User: The target is a SnoaL-like domain-containing protein from Pseudomonadota: MLSRAFAEEFANDWLSAWNDRDIDRILSHYADDVVFHSPRIALVMENDATTVRGKKALQAYWTEALSRARSLFFAIDNVLVGSDAVTILYTNHREEKVAETFIFNEDGEVSLSIAAYGPA

The starting design is a 66-residue minibinder: GAEKFDPVESIAAAYRILRELQEKEGVPPERADQAVKDFFAFRRSGKGSPRPTEEEIRRFQDKAVQ

Here is the predicted structure of the unmutated complex.
């Protein structure tokens, strides 16, 4: 099981980077070959995609997402520690509950991340 | 010095410390967690290299196997 100390430090920096709108700092947590899955990709990119592959594509996606989110703020609700994963439970600026799960490669970079949204 | 703490590189290094300890026989999860806490405290102190080094990572791994 991953360390709670590790998970809390990661979650705090990850949320701080988002709340600062610091895309470079956000992306510095991620592997070049990261895979990101989210139901919101299709809405932001105006297509039917549910997955973004690679750090450069993720940068483009998040740049577009931030341009649409005029008042972004994520408030941490909890940090859940898995055997090989961290899940951050947070409330976003639209008052949606989000569970975001992160899996790390051997170098400690996020190689897979999955965002899931609470009930509407 | 919390201002000299580079959280991104320190978090990645802490993961490497943790994964190596998880592969070792006889290291309980609590001791691995303490090693990660100690590593972050060390990084926050400003005493470490600007980027975590292999020697620093090994130092904290070795302490936990102690």
């Amino acid at each position: 099981m991953l360390s709670r100390a590790f998970a809390e430090e990661f979650a705090n920096d990850w949320l701080s980077a988002w709340n600062d709108r610091d895309i470079d700092r956000i992306l510095s947590h991620y592997a070049d070959d990261v895979v990101f899955h989210s139901p919101r990709i299709a809405l932001v990119m105006e297509n039917d995609a549910t997955t973004v592959r690679g750090k450069k594509a993720l940068q483009a996606y998040w740049t577009e997402a931030l341009s649409r989110a005029r008042s972004l703020f994520f408030a941490i609700d909890n940090v859940l520690v898995g055997s090989d994963a961290v899940t951050i439970l947070y409330t976003n600026h639209r008052e949606e509950k989000v569970a975001e799960t992160f899996i790390f490669n051997e170098d400690g970079e996020v190689s897979l991340s999955i965002a899931a949204y609470g009930p509407a | 010095g919390a201002e000299k703490f580079d959280p991104v590189e320190s978090i990645a290094a802490a993961y490497r410390i943790l994964r190596e300890l998880q592969e070792k026989e006889g290291v309980p999860p609590e001791r691995a967690d303490q090693a990660v806490k100690d590593f972050f405290a060390f990084r926050r102190s400003g005493k470490g290299s600007p980027r975590p080094t292999e020697e620093e990572i090994r130092r904290f791994q070795d302490k936990a196997v102690q």

Where does it sit?

Reply: Two binder helices cover the target's N-terminal segment and first helix, including Leu2, Phe6 and Phe10, and reach its His29 and Phe104. Every structure and binding effect here is predicted by computation, not measured. Swaps name binder residues, and the partners they touch are the target's. Each variant is compared with the template, the best design so far.

User: Phe5 grazes Glu9, Val8 rests on Ser28 and His29, and Asp33 hydrogen-bonds to Ser3 and the backbone of Arg4 and Ala5. Does F5P+V8L+D33T improve recognition of the target?

Reply: No, predicted recognition worsens greatly, and no reliable pose emerges. Asp33 seems to cap the start of the target's helix, which threonine may do poorly.

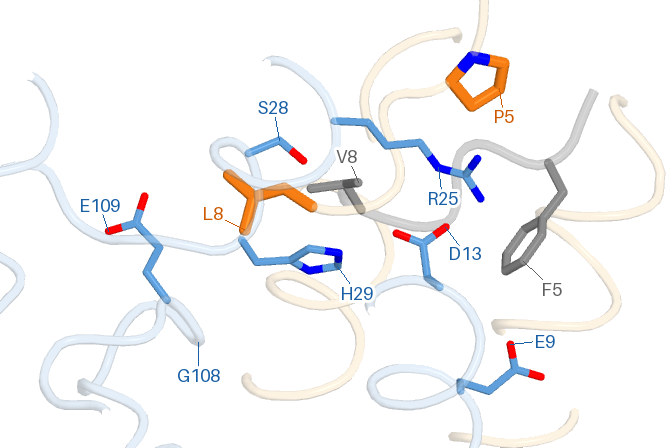
V8L and F5P near target Glu9, Ser28 and His29, with old side chains gray, new ones orange and target residues blue. In every panel, a dashed line is a polar contact in that particular model; the description keeps to bonds found in a majority of the models.

User: Tyr15 nestles against Leu2, Phe6, Phe104 and Gly108. Does V8P+Y15K give the target a stronger partner?

Reply: No, a much weaker one is predicted, with no dependable placement. Proline may distort the binder's helix, and lysine lacks the ring that suits this hydrophobic patch.

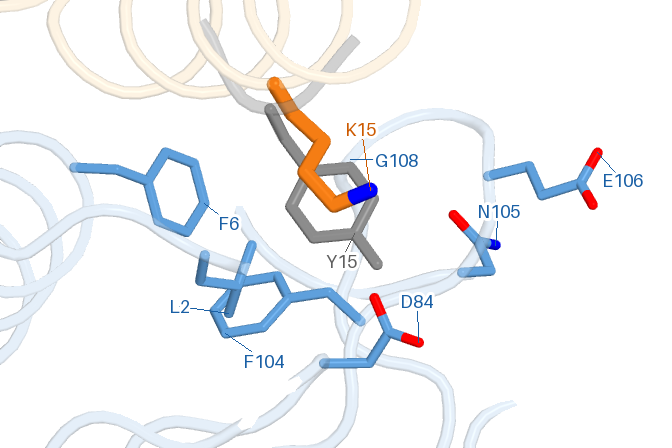
Y15K beside target Leu2, Phe6 and Phe104.

User: Ile11 contacts Phe6, Glu9, Phe10 and Asp13. Would I11R+Y15K make the binder better?

Reply: Probably not; the prediction looks worse, and the pose is uncertain. Losing Tyr15 is again a suspect, though it is not swapped alone.

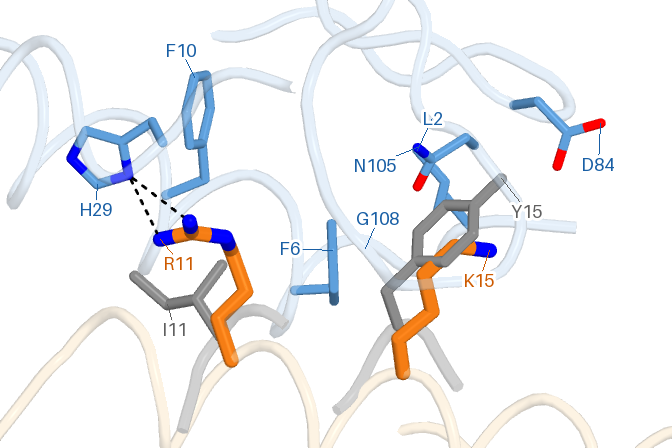
Y15K and I11R near target Leu2, Phe6 and His29.

User: Val36 lies against Ala5 and Phe6. Is binding impaired by F5K+D33Y+V36M?

Reply: Yes, predicted binding is severely impaired. No pose is trustworthy, but larger side chains at binder positions 33 and 36 could crowd the target's helix.

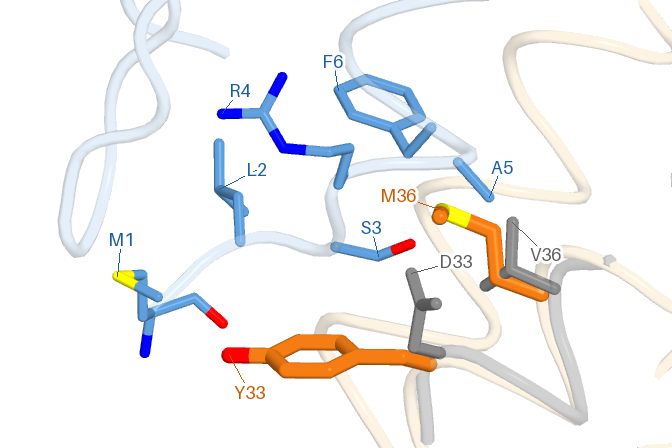
D33Y and V36M overlaid on the template's pose, by target Ser3, Ala5 and Phe6.

User: Lys37 touches Ala5, and Arg44 forms a salt bridge with Glu9. Does D33E+K37H+R44D improve recognition?

Reply: No, computed recognition worsens sharply, leaving no clear pose. Binder Asp44 may repel target Glu9, and glutamate may be too long for the cap.

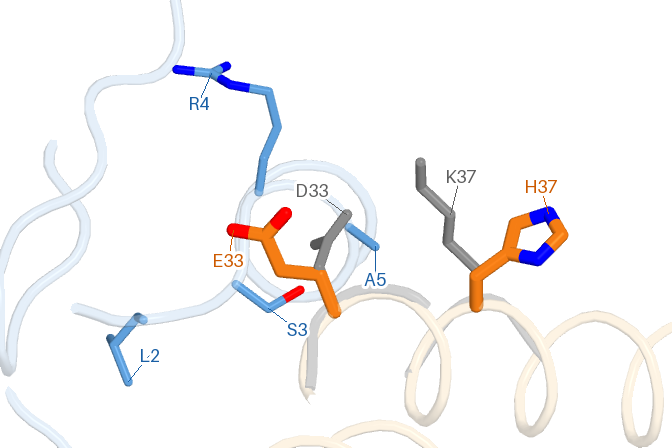
D33E and K37H on the template's pose, near target Ser3, Arg4 and Ala5.

User: Leu18 leans on Leu2 and Ser3. Does L18A+V36R+R44F make a stronger partner?

Reply: No, a far weaker one is expected, without a settled pose. Plausibly it sacrifices packing and the salt bridge while forcing a charge against target Phe6.

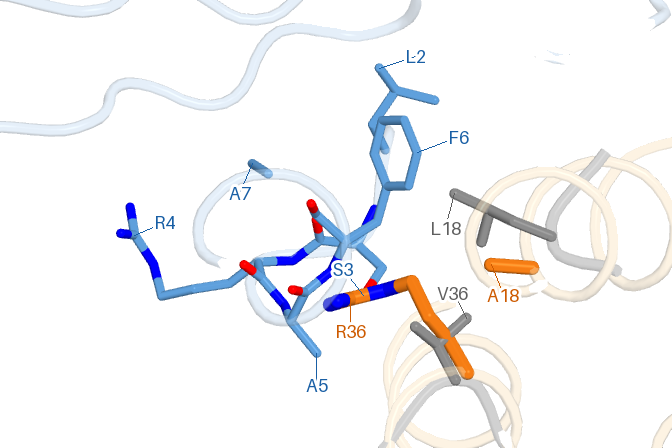
V36R and L18A on the template's pose, near target Leu2, Ala5 and Phe6.

User: Pro7, like Ile11, touches Asp13. Would P7I+I11R make the binder better?

Reply: Probably, yes; the prediction improves, and this becomes the template. Ile7 keeps the Asp13 contact, while Arg11 lies against Phe6 and hydrogen-bonds to His29 and the backbones of Ser28 and Gly108. Tyr15 gains a bond to Asn105's backbone, and Val8 leaves His29. The added bonds may help, as may replacing a helical proline.

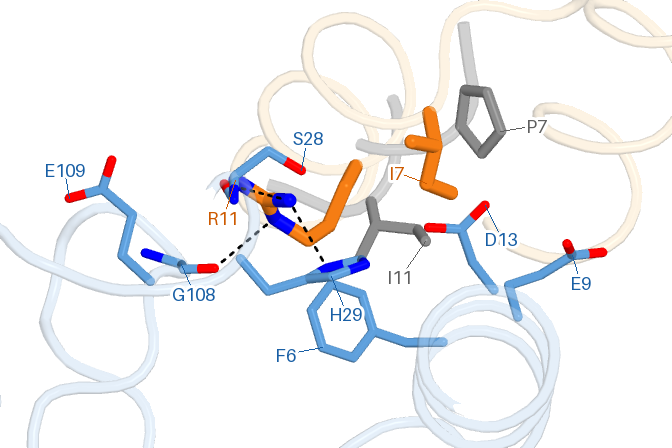
I11R and P7I among target Asp13, Ser28, His29 and Gly108.

User: Glu3 has no steady partner, and Phe40 rests on Glu9. Is binding impaired by E3R+F40M?

Reply: Yes, heavily in the prediction, with no credible pose. These few contacts do not explain so large a drop.

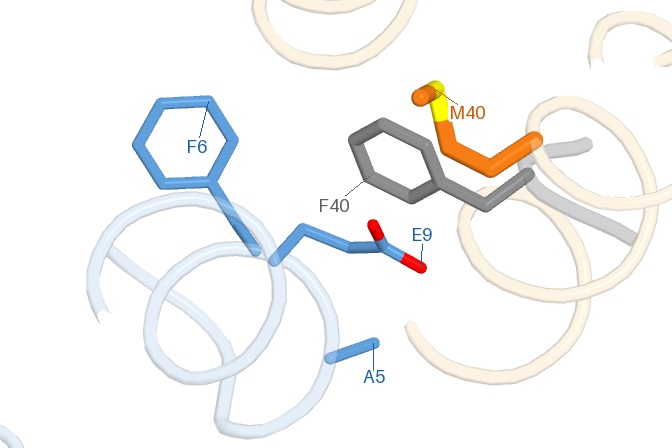
F40M near target Ala5, Phe6 and Glu9.

User: Gln22 hydrogen-bonds to Met1's backbone, and Arg11 to His29 and nearby backbone. Does R11Q+Q22I improve recognition?

Reply: No, modelled recognition is far worse and placement unclear. Glutamine may not reach arginine's partners, and isoleucine's side chain cannot hydrogen-bond.

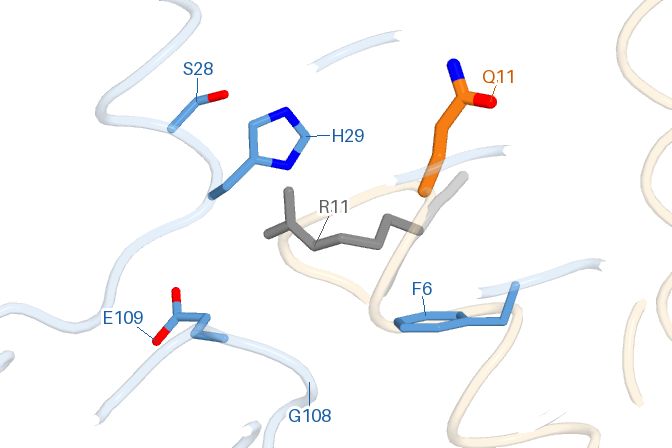
R11Q on the template's pose, near target Ser28, His29 and Gly108.

User: Tyr15 covers the hydrophobic patch, and Asp33 bonds around Ser3. Does Y15R+D33H make a stronger partner?

Reply: No, a much weaker one is computed, with no firm pose. Two likely anchors, the ring and the cap, disappear together.

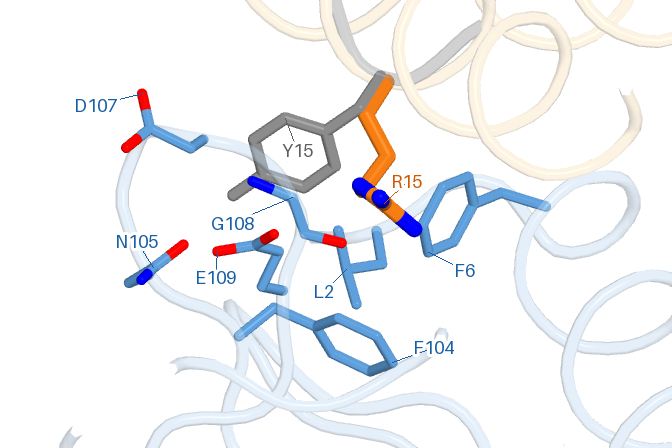
Y15R on the template's pose, near target Phe6, Phe104 and Asn105.

User: Ile7 touches Asp13, Val8 touches Ser28, and Val36 now meets Ser3, Ala5 and Phe6. Would I7K+V8S+V36Q make the binder better?

Reply: Probably not; the prediction looks far worse, with the pose unresolved. Making all three side chains polar probably costs packing.

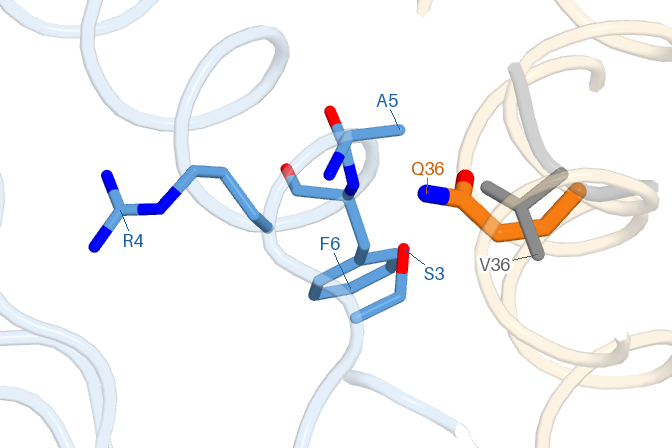
V36Q on the template's pose, near target Ser3, Ala5 and Phe6.

User: Ala14 just brushes Phe6, while Ile7 and Lys37 meet Asp13 and Ala5. Is binding impaired by I7T+A14L+K37R?

Reply: Yes, predicted binding suffers greatly. The new contacts are uncertain, though leucine may not fit where alanine does.

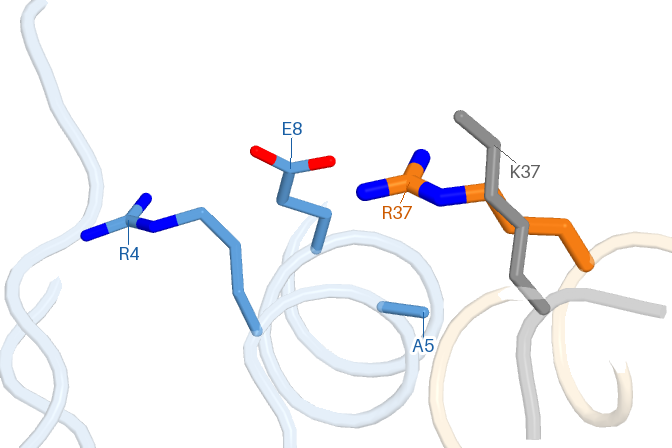
K37R near target Arg4, Ala5 and Glu8.

User: Does I7R+D33L, changing the residues facing target Asp13 and Ser3, improve recognition?

Reply: No, predicted recognition falls steeply, and no pose is convincing. Leucine cannot supply the capping bonds, a plausible cause, although Arg7 could contribute.

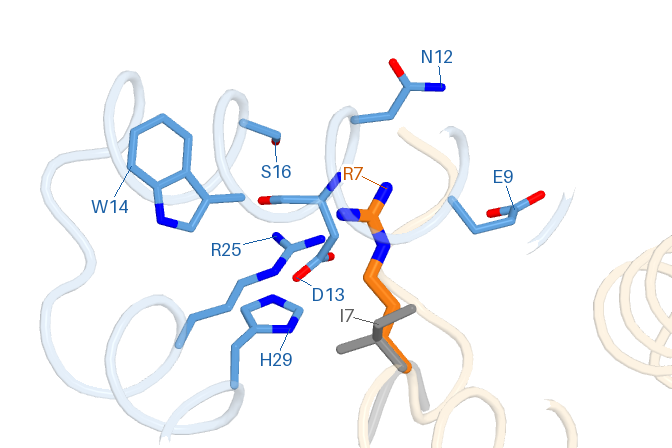
I7R on the template's pose, near target Glu9, Asp13 and Arg25.

User: Leu18, Lys37 and Arg44 still meet Leu2, Ala5 and Glu9, respectively. Does L18H+K37I+R44E make a stronger partner?

Reply: No, a far weaker one is predicted, lacking a reliable pose. An acid facing target Glu9 may again be repelled, and histidine may pack less well than leucine.

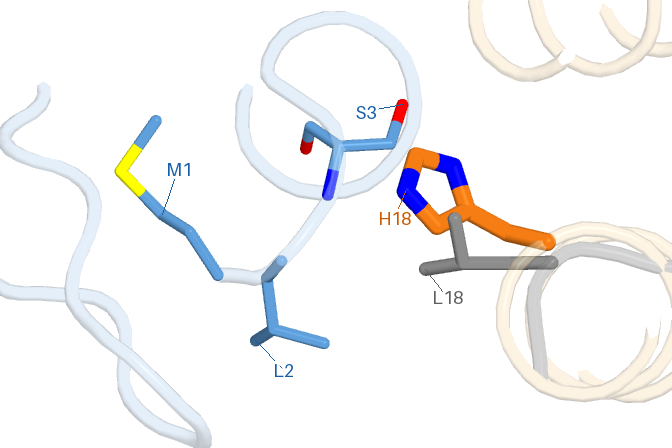
L18H on the template's pose, near target Met1, Leu2 and Ser3.

User: Glu3 remains unpartnered, Arg11 bonds around His29, and Phe40 touches Glu9. Would E3R+R11I+F40M make the binder better?

Reply: Probably, yes; it is predicted to bind better and becomes the template. The pose shifts: Ile11 contacts Phe6, Glu9, Phe10 and Asp13, Met40 meets Glu9, and Arg3 has no steady partner. Val8 gains His29, Ala12 gains Gly108 and Arg16 gains Asp107, while Ile7 loses Asp13, Val36 loses Ser3 and Tyr15 loses its Asn105 bond.

E3R+F40M fares badly with Arg11 present, so isoleucine makes the difference in this setting, perhaps by seating the helix against the target's phenylalanines.

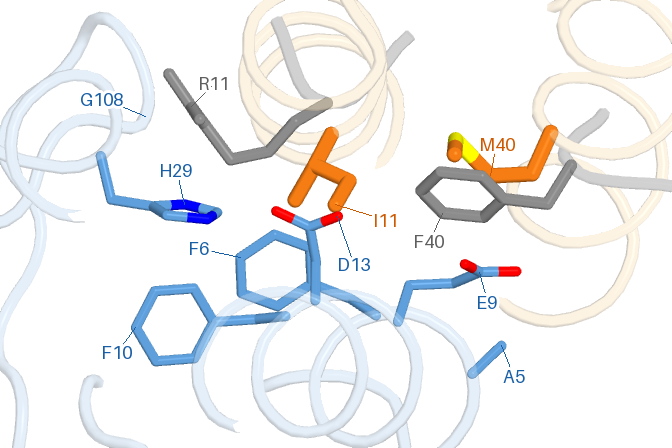
R11I and F40M near target Phe6, Glu9, Phe10 and Asp13.

User: Arg3 is free, Leu18 touches Leu2, Ser3 and Phe6, and Gln22 bonds to Met1. Is binding impaired by R3E+L18A+Q22E?

Reply: Yes, modelled binding is impaired. Glu3, Ala18 and Glu22 only skim Arg25, Ser3 and Met1, respectively, and Asp33 loses its packing against Ser3. A looser hold on the target's N-terminus is the likely reason.

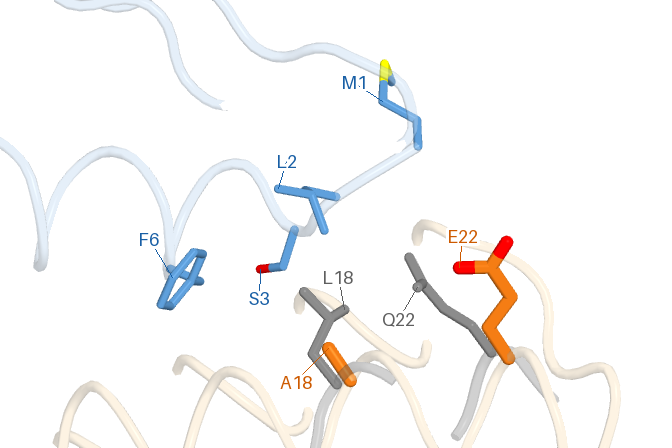
L18A and Q22E near target Met1, Leu2 and Ser3.

User: Which design is best overall?

Reply: The one carrying E3R+P7I+F40M relative to the start: GARKFDIVESIAAAYRILRELQEKEGVPPERADQAVKDFMAFRRSGKGSPRPTEEEIRRFQDKAVQ

It is predicted to bind far better than the start, with a confidently modelled interface. Its Arg19 also touches Leu2, bonds to Ser83's backbone and forms a salt bridge with Asp84. Of the changed residues only Met40 steadily touches the target, so direct contacts do not readily explain the gain.

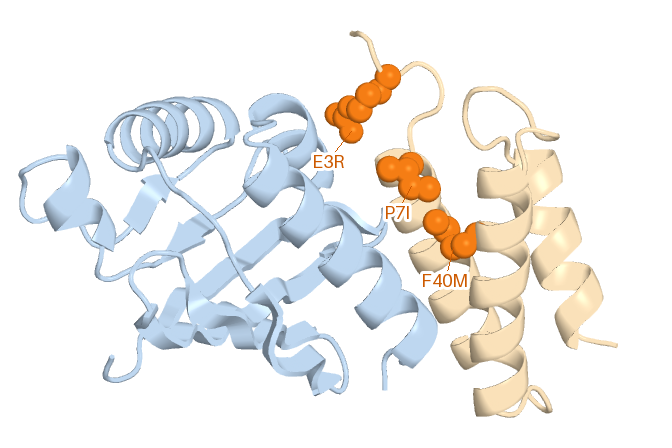
The final complex, with the target pale blue, the binder pale orange and side chains differing from the start as orange spheres.

User: What does this target want from a binder?

Reply: On the binder's first helix, the predictions favor hydrophobic Ile11, aromatic Tyr15 and Leu18 over target Leu2, Phe6, Phe10 and Phe104, flanked by Val8 and a hydrogen-bonding Gln22. Arg11 can serve, but only in some sequence settings. On the second helix, they favor a short acid, Asp33, capping the target's helix, compact Val36 against target Ala5 and Phe6, and Met40 with positive Arg44 at target Glu9.

They disfavor variants that replace Asp33, put a positive charge at 15, enlarge 36, make 18 small or polar, or put an acid at 44. Since those swaps all come in combination, each individual preference remains an inference.